Side-chain swaps in a minibinder for citrate lyase holo-[acyl-carrier protein] synthase

Target, from Synergistota: MKIKKSDIEKTLSEILSGREERVRTRDEHLSENVFACQVTLNIPGYPKRMPNDEKAVEKFVRTFIKKWGSDQFCEKRITNAAGVCLIGFFAGDLVDAQRAKEIAVSIEEWTSEGRIFDIDIIVPEKTISRSDLGLPSRTCLLCEKPAKECARDQSHSYKDLRTAIEKLIKNI

Starting binder, 77 residues: HRRIRRIRRRFIFREFDDDSWLVVYVDETEYINEDDSGTSTSIETYYAAFFFDKDGSPTELFNEQGGNYDDWLSYLN

The two are predicted to dock like this:
């Protein structure tokens, strides 16, 4: 069986439209004094869904709120072809958002489960990156390469990566 | 305040001999920006590269807003 160009276009269009919805939703609420904390799962392959994915994302949102110390004033939940996405909006300027990113990184690195999540801190016109804070890239779940480099080189099959992620989600 | 004026979206495909594919998606969004000094336009580019294996499973290789996809053009051509 041979995949067709139209099948690829359909799959990509659905994923990318899903990501675009996240951007539109964030842009409605962001300001110089409001940042967003966006929590998503790094699911390789397609579909971008797994059993218990919603509960896992919710747990990491609650973990962020607890470490941040103040509640979000608004939350948007978006589930689409790009996967599960929770977006919390918090009072804070750029300096606050940079501190929020340090917390997000600590959550991603503290537990084995945290490695499967992206906790993005977003301000107007920018997502705050690890490199903005002088922090190293994430490593692959299965090897020591940076995660982005590992995916780019296809060092592991998507089946192996999905199996590793399912195991981690089960322990949440 | 800014509004979207136009979105242009393109897919650039390369099929390999083993029935797998490399696909680059490029999105150019034109904005209308309005402030106290008047109206202007700006363009933001987003691109992403995906590998689809012969079974149709995608792997996202790279994405970047505001980046340059010319590196991928040499690989695709």
């Amino acid at each position: 069986m041979k995949i067709k160009k139209s099948d690829i276009e359909k799959t990509l269009s659905e994923i990318l439209s899903g990501r675009e919805e996240r951007v539109r939703t964030r842009d409605e609420h962001l300001s110089e004094n409001v940042f967003a904390c966006q929590v998503t799962l790094n699911i390789p392959g397609y579909p971008k869904r797994m059993p218990n994915d919603e509960k896992a994302v919710e747990k990491f949102v609650r973990t962020f709120i607890k470490k941040w110390g103040s509640d979000q004033f608004c939350e948007k939940r978006i589930t689409n072809a790009a996967g599960v996405c929770l977006i919390g909006f918090f009072a804070g300027d750029l300096v606050d958002a940079q501190r929020a990113k340090e917390i997000a990184v600590s959550i991603e690195e503290w537990t084995s489960e945290g490695r499967i999540f992206d906790i993005d801190i977003i301000v107007p016109e920018k997502t705050i990156s690890r490199s903005d804070l002088g922090l190293p890239s994430r490593t692959c779940l299965l090897c020591e390469k940076p995660a982005k480099e590992c995916a780019r080189d296809q060092s592991h099959s998507y089946k192996d990566l999905r199996t590793a992620i399912e195991k981690l989600i089960k322990n949440i | 305040h800014r509004r979207i004026r136009r979105i242009r979206r393109r897919f650039i495909f390369r099929e390999f001999d083993d029935d797998s594919w490399l696909v680059v998606y490029v999105d150019e969004t034109e904005y209308i920006n309005e402030d106290d000094s008047g109206t202007s336009t700006s363009i933001e580019t987003y691109y992403a590269a995906f590998f689809f294996d012969k079974d149709g499973s995608p792997t996202e290789l790279f994405n970047e807003q505001g980046g340059n996809y010319d590196d991928w053009l040499s690989y695709l051509n």

The site includes the target's N-terminal helix, where nonpolar I8, L12 and L16 lie among charged K5, E9, R19 and E20. It extends to the target's G45–Y46 loop and the stretch from A151 to Y158. The binder faces it with four strands.

All structures and outcomes here come from computation, and none from an assay. Each trial alters the running best, initially the starting binder.

1. Binder P58, on strand 4, rests against target G45 and Y46, with a backbone hydrogen bond to G45. Does P58W reduce the predicted affinity? No, it leaves it about as is, and proline stays. Tryptophan reaches further, to target I15 and K48, but the bond to G45 disappears, so gains and losses may cancel.

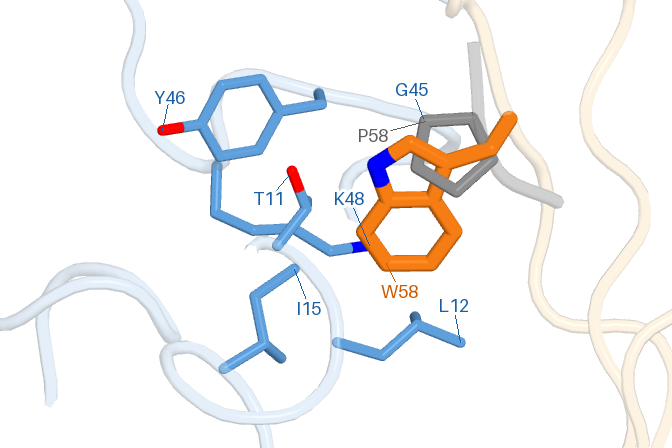
P58W, with the old side chain gray, the new one orange, and target residues including I15, G45, Y46 and K48 blue. These views use one predicted model apiece and draw its polar contacts as dashes; the discussion ignores those that don't recur across predictions.

2. Assume F13Y, Y25I and F52E are introduced, where binder F13 touches target K5, I8 and E9, Y25 touches target L16, and F52 touches target I8, T11 and L12. Is binding predicted to drop? Yes, it is, and the swaps are set aside. The variant cannot be placed reliably on the target. A charge facing nonpolar helix residues is a plausible cause, though F52E is not tested alone.

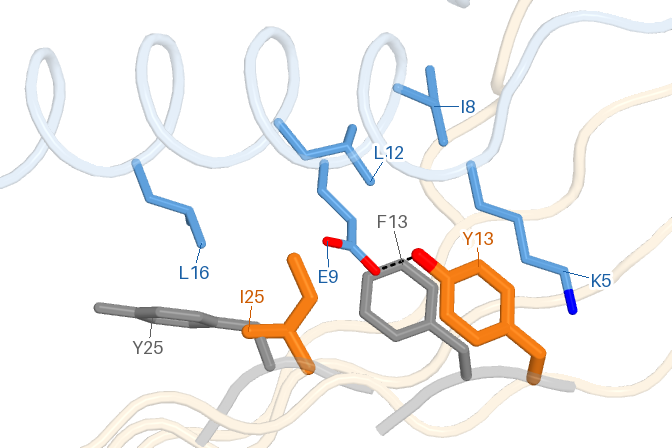
F13Y and Y25I beside target K5, I8, E9, L12 and L16.

3. Binder D19, on strand 2, forms a salt bridge with target K2. Is D19E predicted to improve on the running best? No, the two are roughly equal, so aspartate remains. The longer glutamate loses the bridge and only grazes target I3, which suggests that this charge pair contributes little.

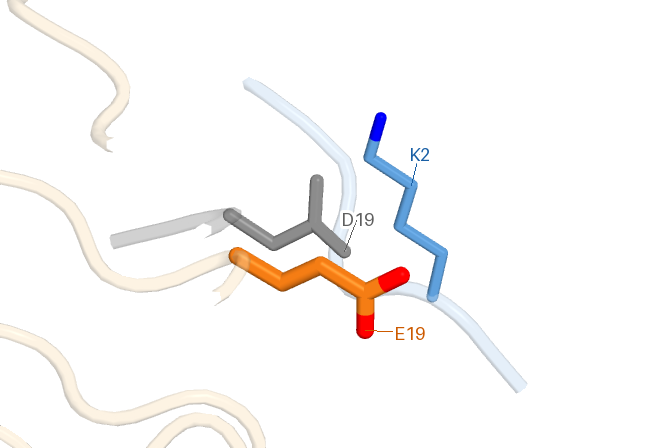
D19E beside target K2.

4. Binder W21, on strand 2, lies against target K5 and I8. Is the W21V variant a stronger binder than the running best? No, it is predicted to be weaker and is dropped. No dependable bound arrangement emerges. Valine is probably too small to replace a broad ring covering both the isoleucine and the lysine's hydrocarbon stem.

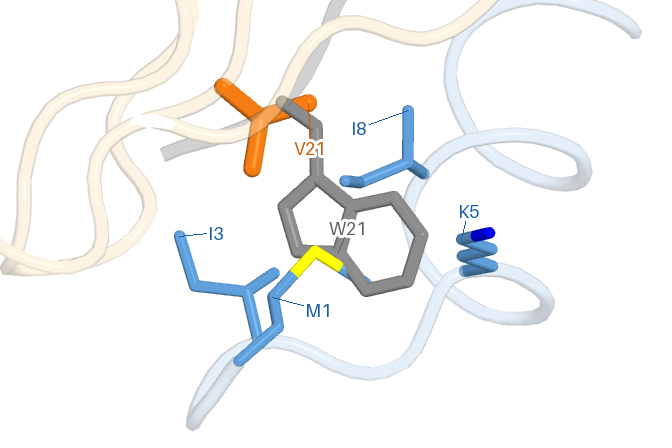
W21V with target M1, I3, K5 and I8.

5. Binder F13 and W21 both touch target K5 and I8, and F13 also meets target E9. Does combining F13Q with W21L reduce the predicted affinity? Yes, it reduces it, and both rings stay. The modelled complex is too uncertain to give contacts. Losing two neighboring aromatic surfaces likely leaves the helix poorly covered, but their shares cannot be separated.

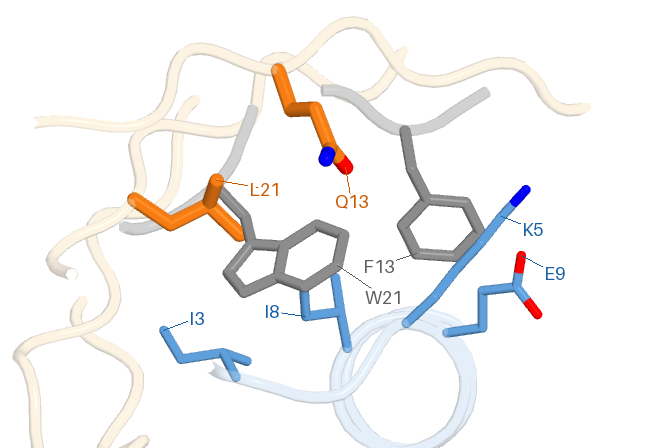
W21L and F13Q with target I3, K5, I8 and E9.

6. Suppose F13I, E60Y and F62Y are made together. Binder F13 sits on the target's first helix, E60 pairs with target R19, and F62 contacts target K148 and R152. Is binding predicted to drop? Yes, it falls, and none is kept. With no trustworthy placement to inspect, the missing ring at 13 and the missing charge at 60 are both reasonable suspects.

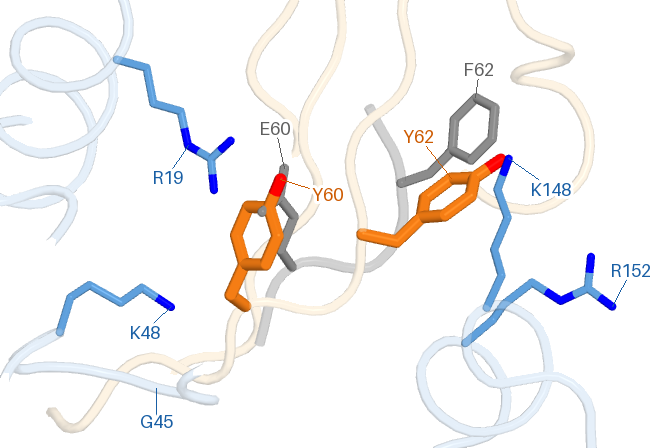
E60Y and F62Y with target R19, G45, K48, K148 and R152.

7. On strand 1, binder R9 makes a salt bridge with target E20, and F11 leans on target E9 and L12. Is R9N with F11L predicted to be an improvement? No, it is roughly equal, and the running best stands. Asparagine makes no lasting contact and leucine just brushes target L12, so the original contacts appear dispensable here.

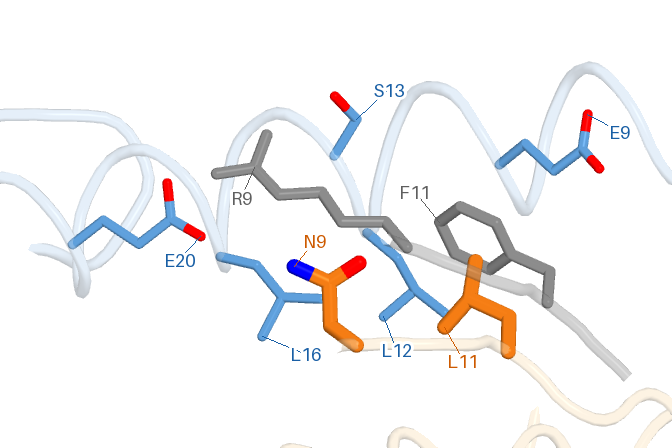
F11L and R9N with target E9, L12, S13, L16 and E20.

8. Binder F11 touches target E9 and L12, E15 pairs with target K2, and F51 meets target Q154. Does the combination of F11W, E15V and F51V make a stronger binder? No, it is predicted to be weaker and is discarded. Its position on the target is unresolved. Crowding by tryptophan, the lost charge pair or reduced packing at 51 could each contribute.

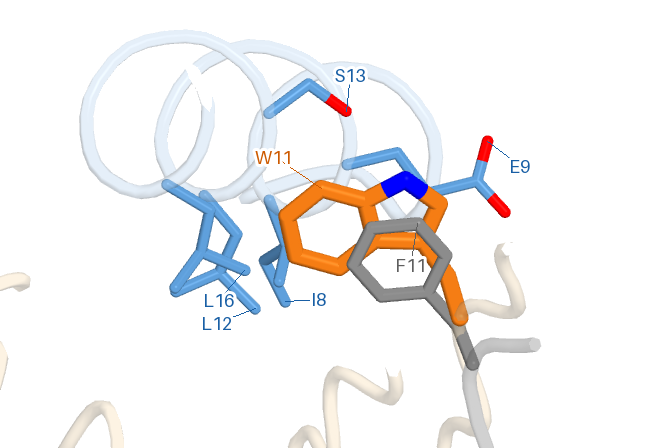
F11W, laid onto the earlier design's pose, with target I8, E9, L12, S13 and L16.

9. Binder S57, on strand 4, touches target Y158 and hydrogen-bonds to it. Does S57N reduce the predicted affinity? No, it raises it, and this becomes the running best. Asparagine still lies against that tyrosine but lacks the hydrogen bond, and binder F13 loses touch with target E9. The contacts do not explain the gain.

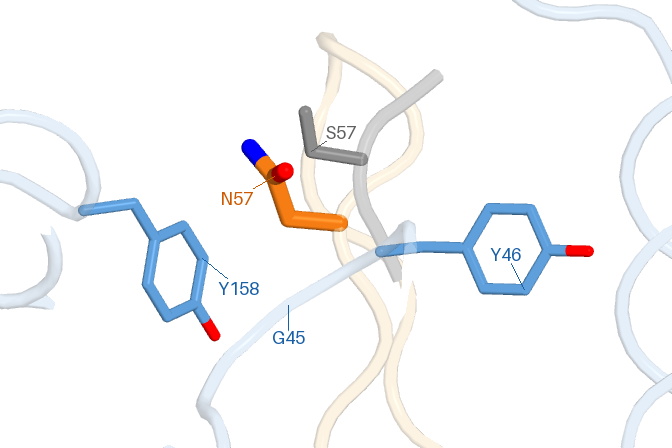
S57N with target G45, Y46 and Y158.

10. Assume P58M and T59Q are introduced, where binder P58 rests on target G45 and Y46, and T59 hydrogen-bonds to target Y158. Is binding predicted to drop? No, it is predicted to rise, and both carry forward. Methionine touches target G45, while glutamine hydrogen-bonds to target Q154, which binder L61 now meets too. Strand 4 may fit the target's loops better, though neither swap can be credited alone.

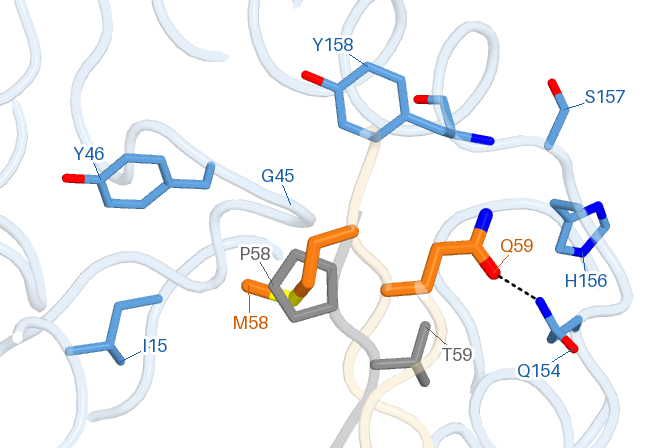
P58M and T59Q with target residues including G45, Y46, Q154 and Y158.

11. Binder M58 sits against target G45. Is M58R predicted to improve on the running best? No, it is a large step backward, and methionine stays. No reliable complex is obtained. Proline, tryptophan and methionine are all accommodated here, so the likely trouble is positive charge in a partly nonpolar patch near target K48.

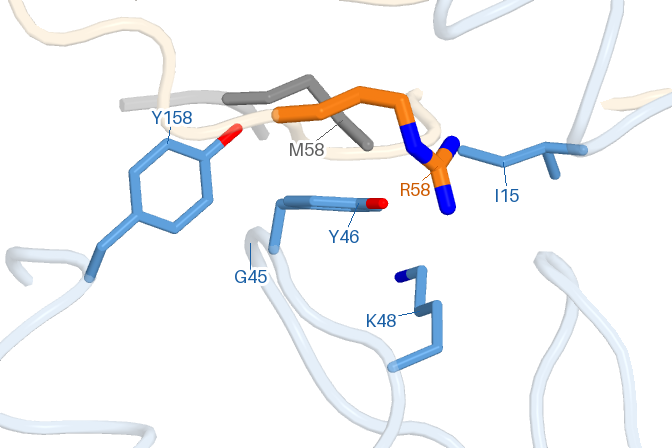
M58R with target I15, G45, Y46, K48 and Y158.

12. Binder D27, on strand 2, lies close to target E20, which is also negative. Is the D27K variant a stronger binder? Yes, it is predicted to be stronger and becomes the running best. Lysine forms a salt bridge with that glutamate, and binder Y25 gains a hydrogen bond to it. Turning repulsion into attraction probably accounts for the gain.

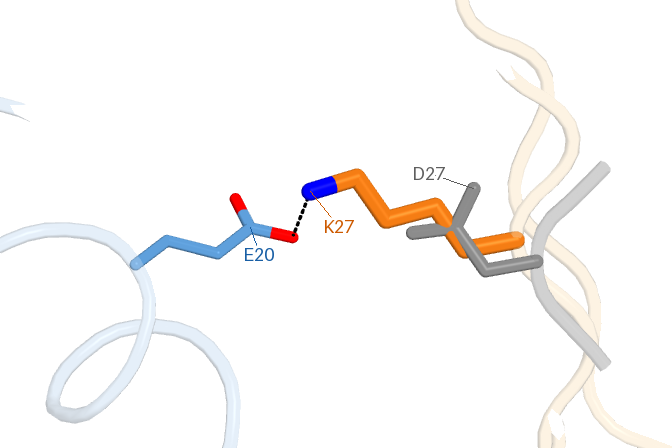
D27K beside target E20.

13. Binder L22, on strand 2, has no consistent contact with the target. Does L22K reduce the predicted affinity? No, it raises it, and the swap is kept. Lysine makes no regular contact either, and the hydrogen bond from binder Y25 to target E20 is lost, so the interface offers no explanation.

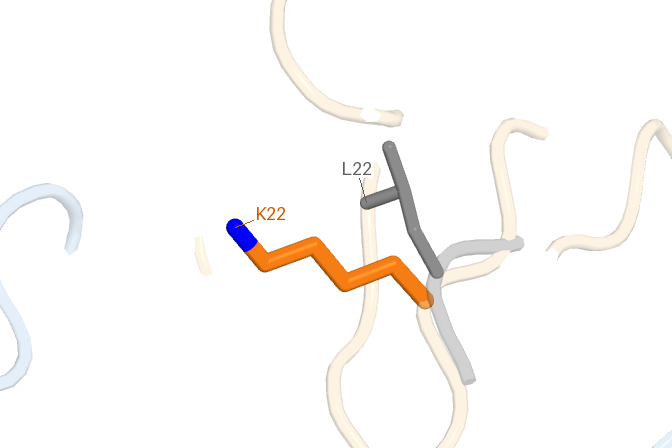
L22K, with no target residue near enough to draw.

14. Suppose F52V is introduced on strand 3, where binder F52 presses on target I8 and L12. Is binding predicted to drop? No, it stays about level, and phenylalanine is retained. Valine reaches only target I8, while binder M58 leaves target G45 for I8 and T11. The flexible methionine may make up for the missing ring.

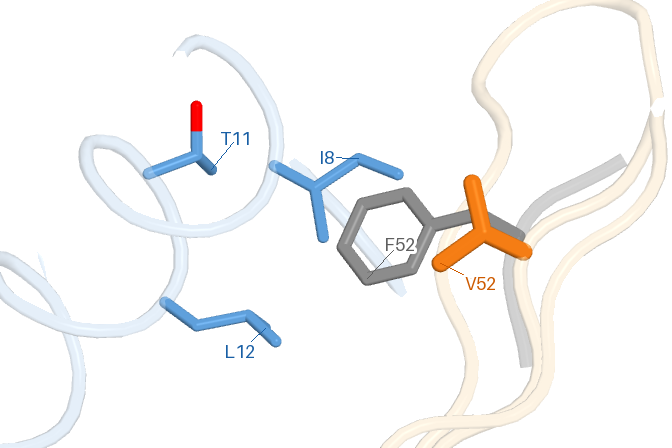
F52V with target I8, T11 and L12.

15. Binder I32 has no stable target contact, F51 touches target Q154, and F62 touches target R152. Are I32L, F51Y and F62G together predicted to be an improvement? Yes, they are, and all three join the running best. Tyrosine keeps the contact with target Q154, while neither leucine nor glycine engages the target. The ring at 62 seems unnecessary, but the source of the gain is unclear.

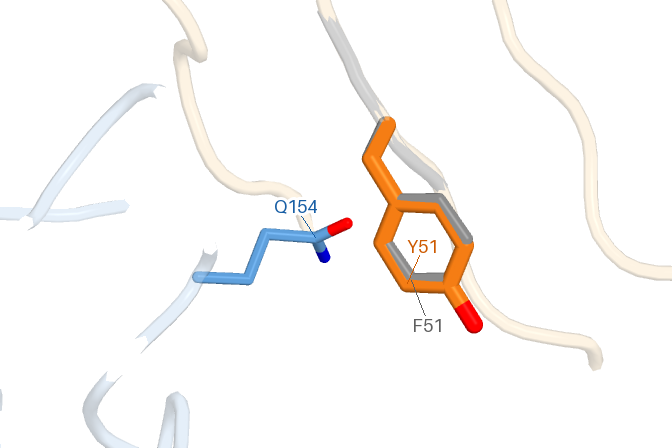
F51Y beside target Q154.

16. Binder V23 touches target L12, and F52 covers target I8, T11 and L12. Does V23R with F52D make a stronger binder? No, it is predicted to be far weaker, and the running best stands. The variant finds no convincing position on the target. Burying charges against nonpolar helix residues is likely costly, though either swap could dominate.

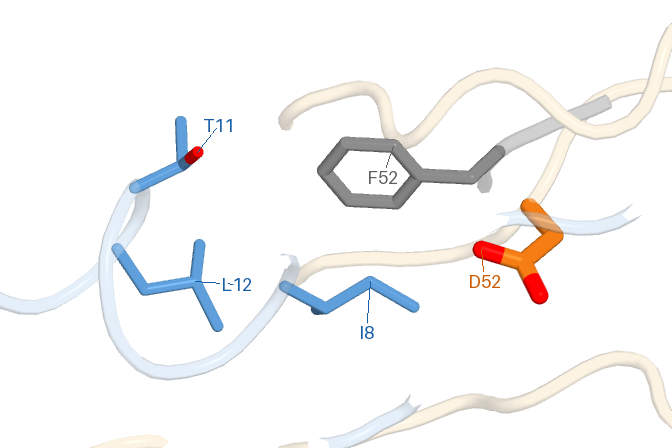
F52D with target I8, T11 and L12.

The best design overall comes from trial 15 and is predicted to bind far better than the start. It carries L22K, D27K, I32L, F51Y, S57N, P58M, T59Q and F62G.

Final sequence: HRRIRRIRRRFIFREFDDDSWKVVYVKETEYLNEDDSGTSTSIETYYAAFYFDKDGNMQELGNEQGGNYDDWLSYLN

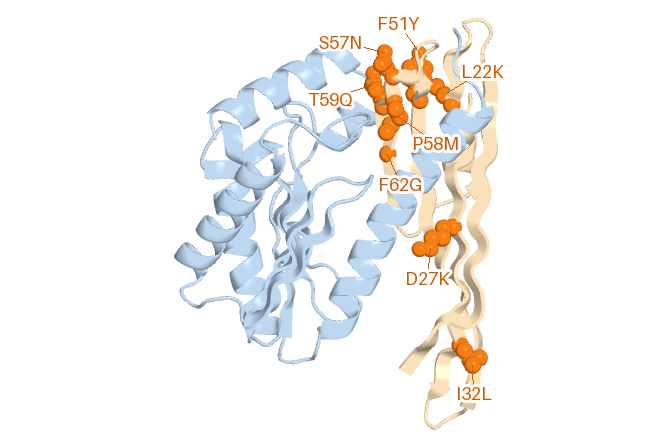
The final complex, with the target pale blue, the binder pale orange, and side chains that differ from the start as orange spheres.

What does this target want from a binder? The predictions favor a largely nonpolar face over target I8, L12 and L16, supplied by binder F11, F13, W21, V23, Y25, F50 and F52. The case for a large ring is clearest at 21. Every swap at 13 also fares worse, though always alongside others, while 11 and 52 tolerate smaller nonpolar side chains.

Around that face, the predictions favor lysine at binder position 27 opposite target E20, asparagine at 57 against target Y158, and methionine at 58 together with glutamine at 59. In the best design, binder E60 pairs with target R19, and binder Y51 and L61 meet target Q154, though none of these is tested alone.

The predictions argue against shrinking binder W21, placing an acid at 27 or arginine at 58, and, on the evidence of combined swaps, putting charges at 23 or 52 against the helix.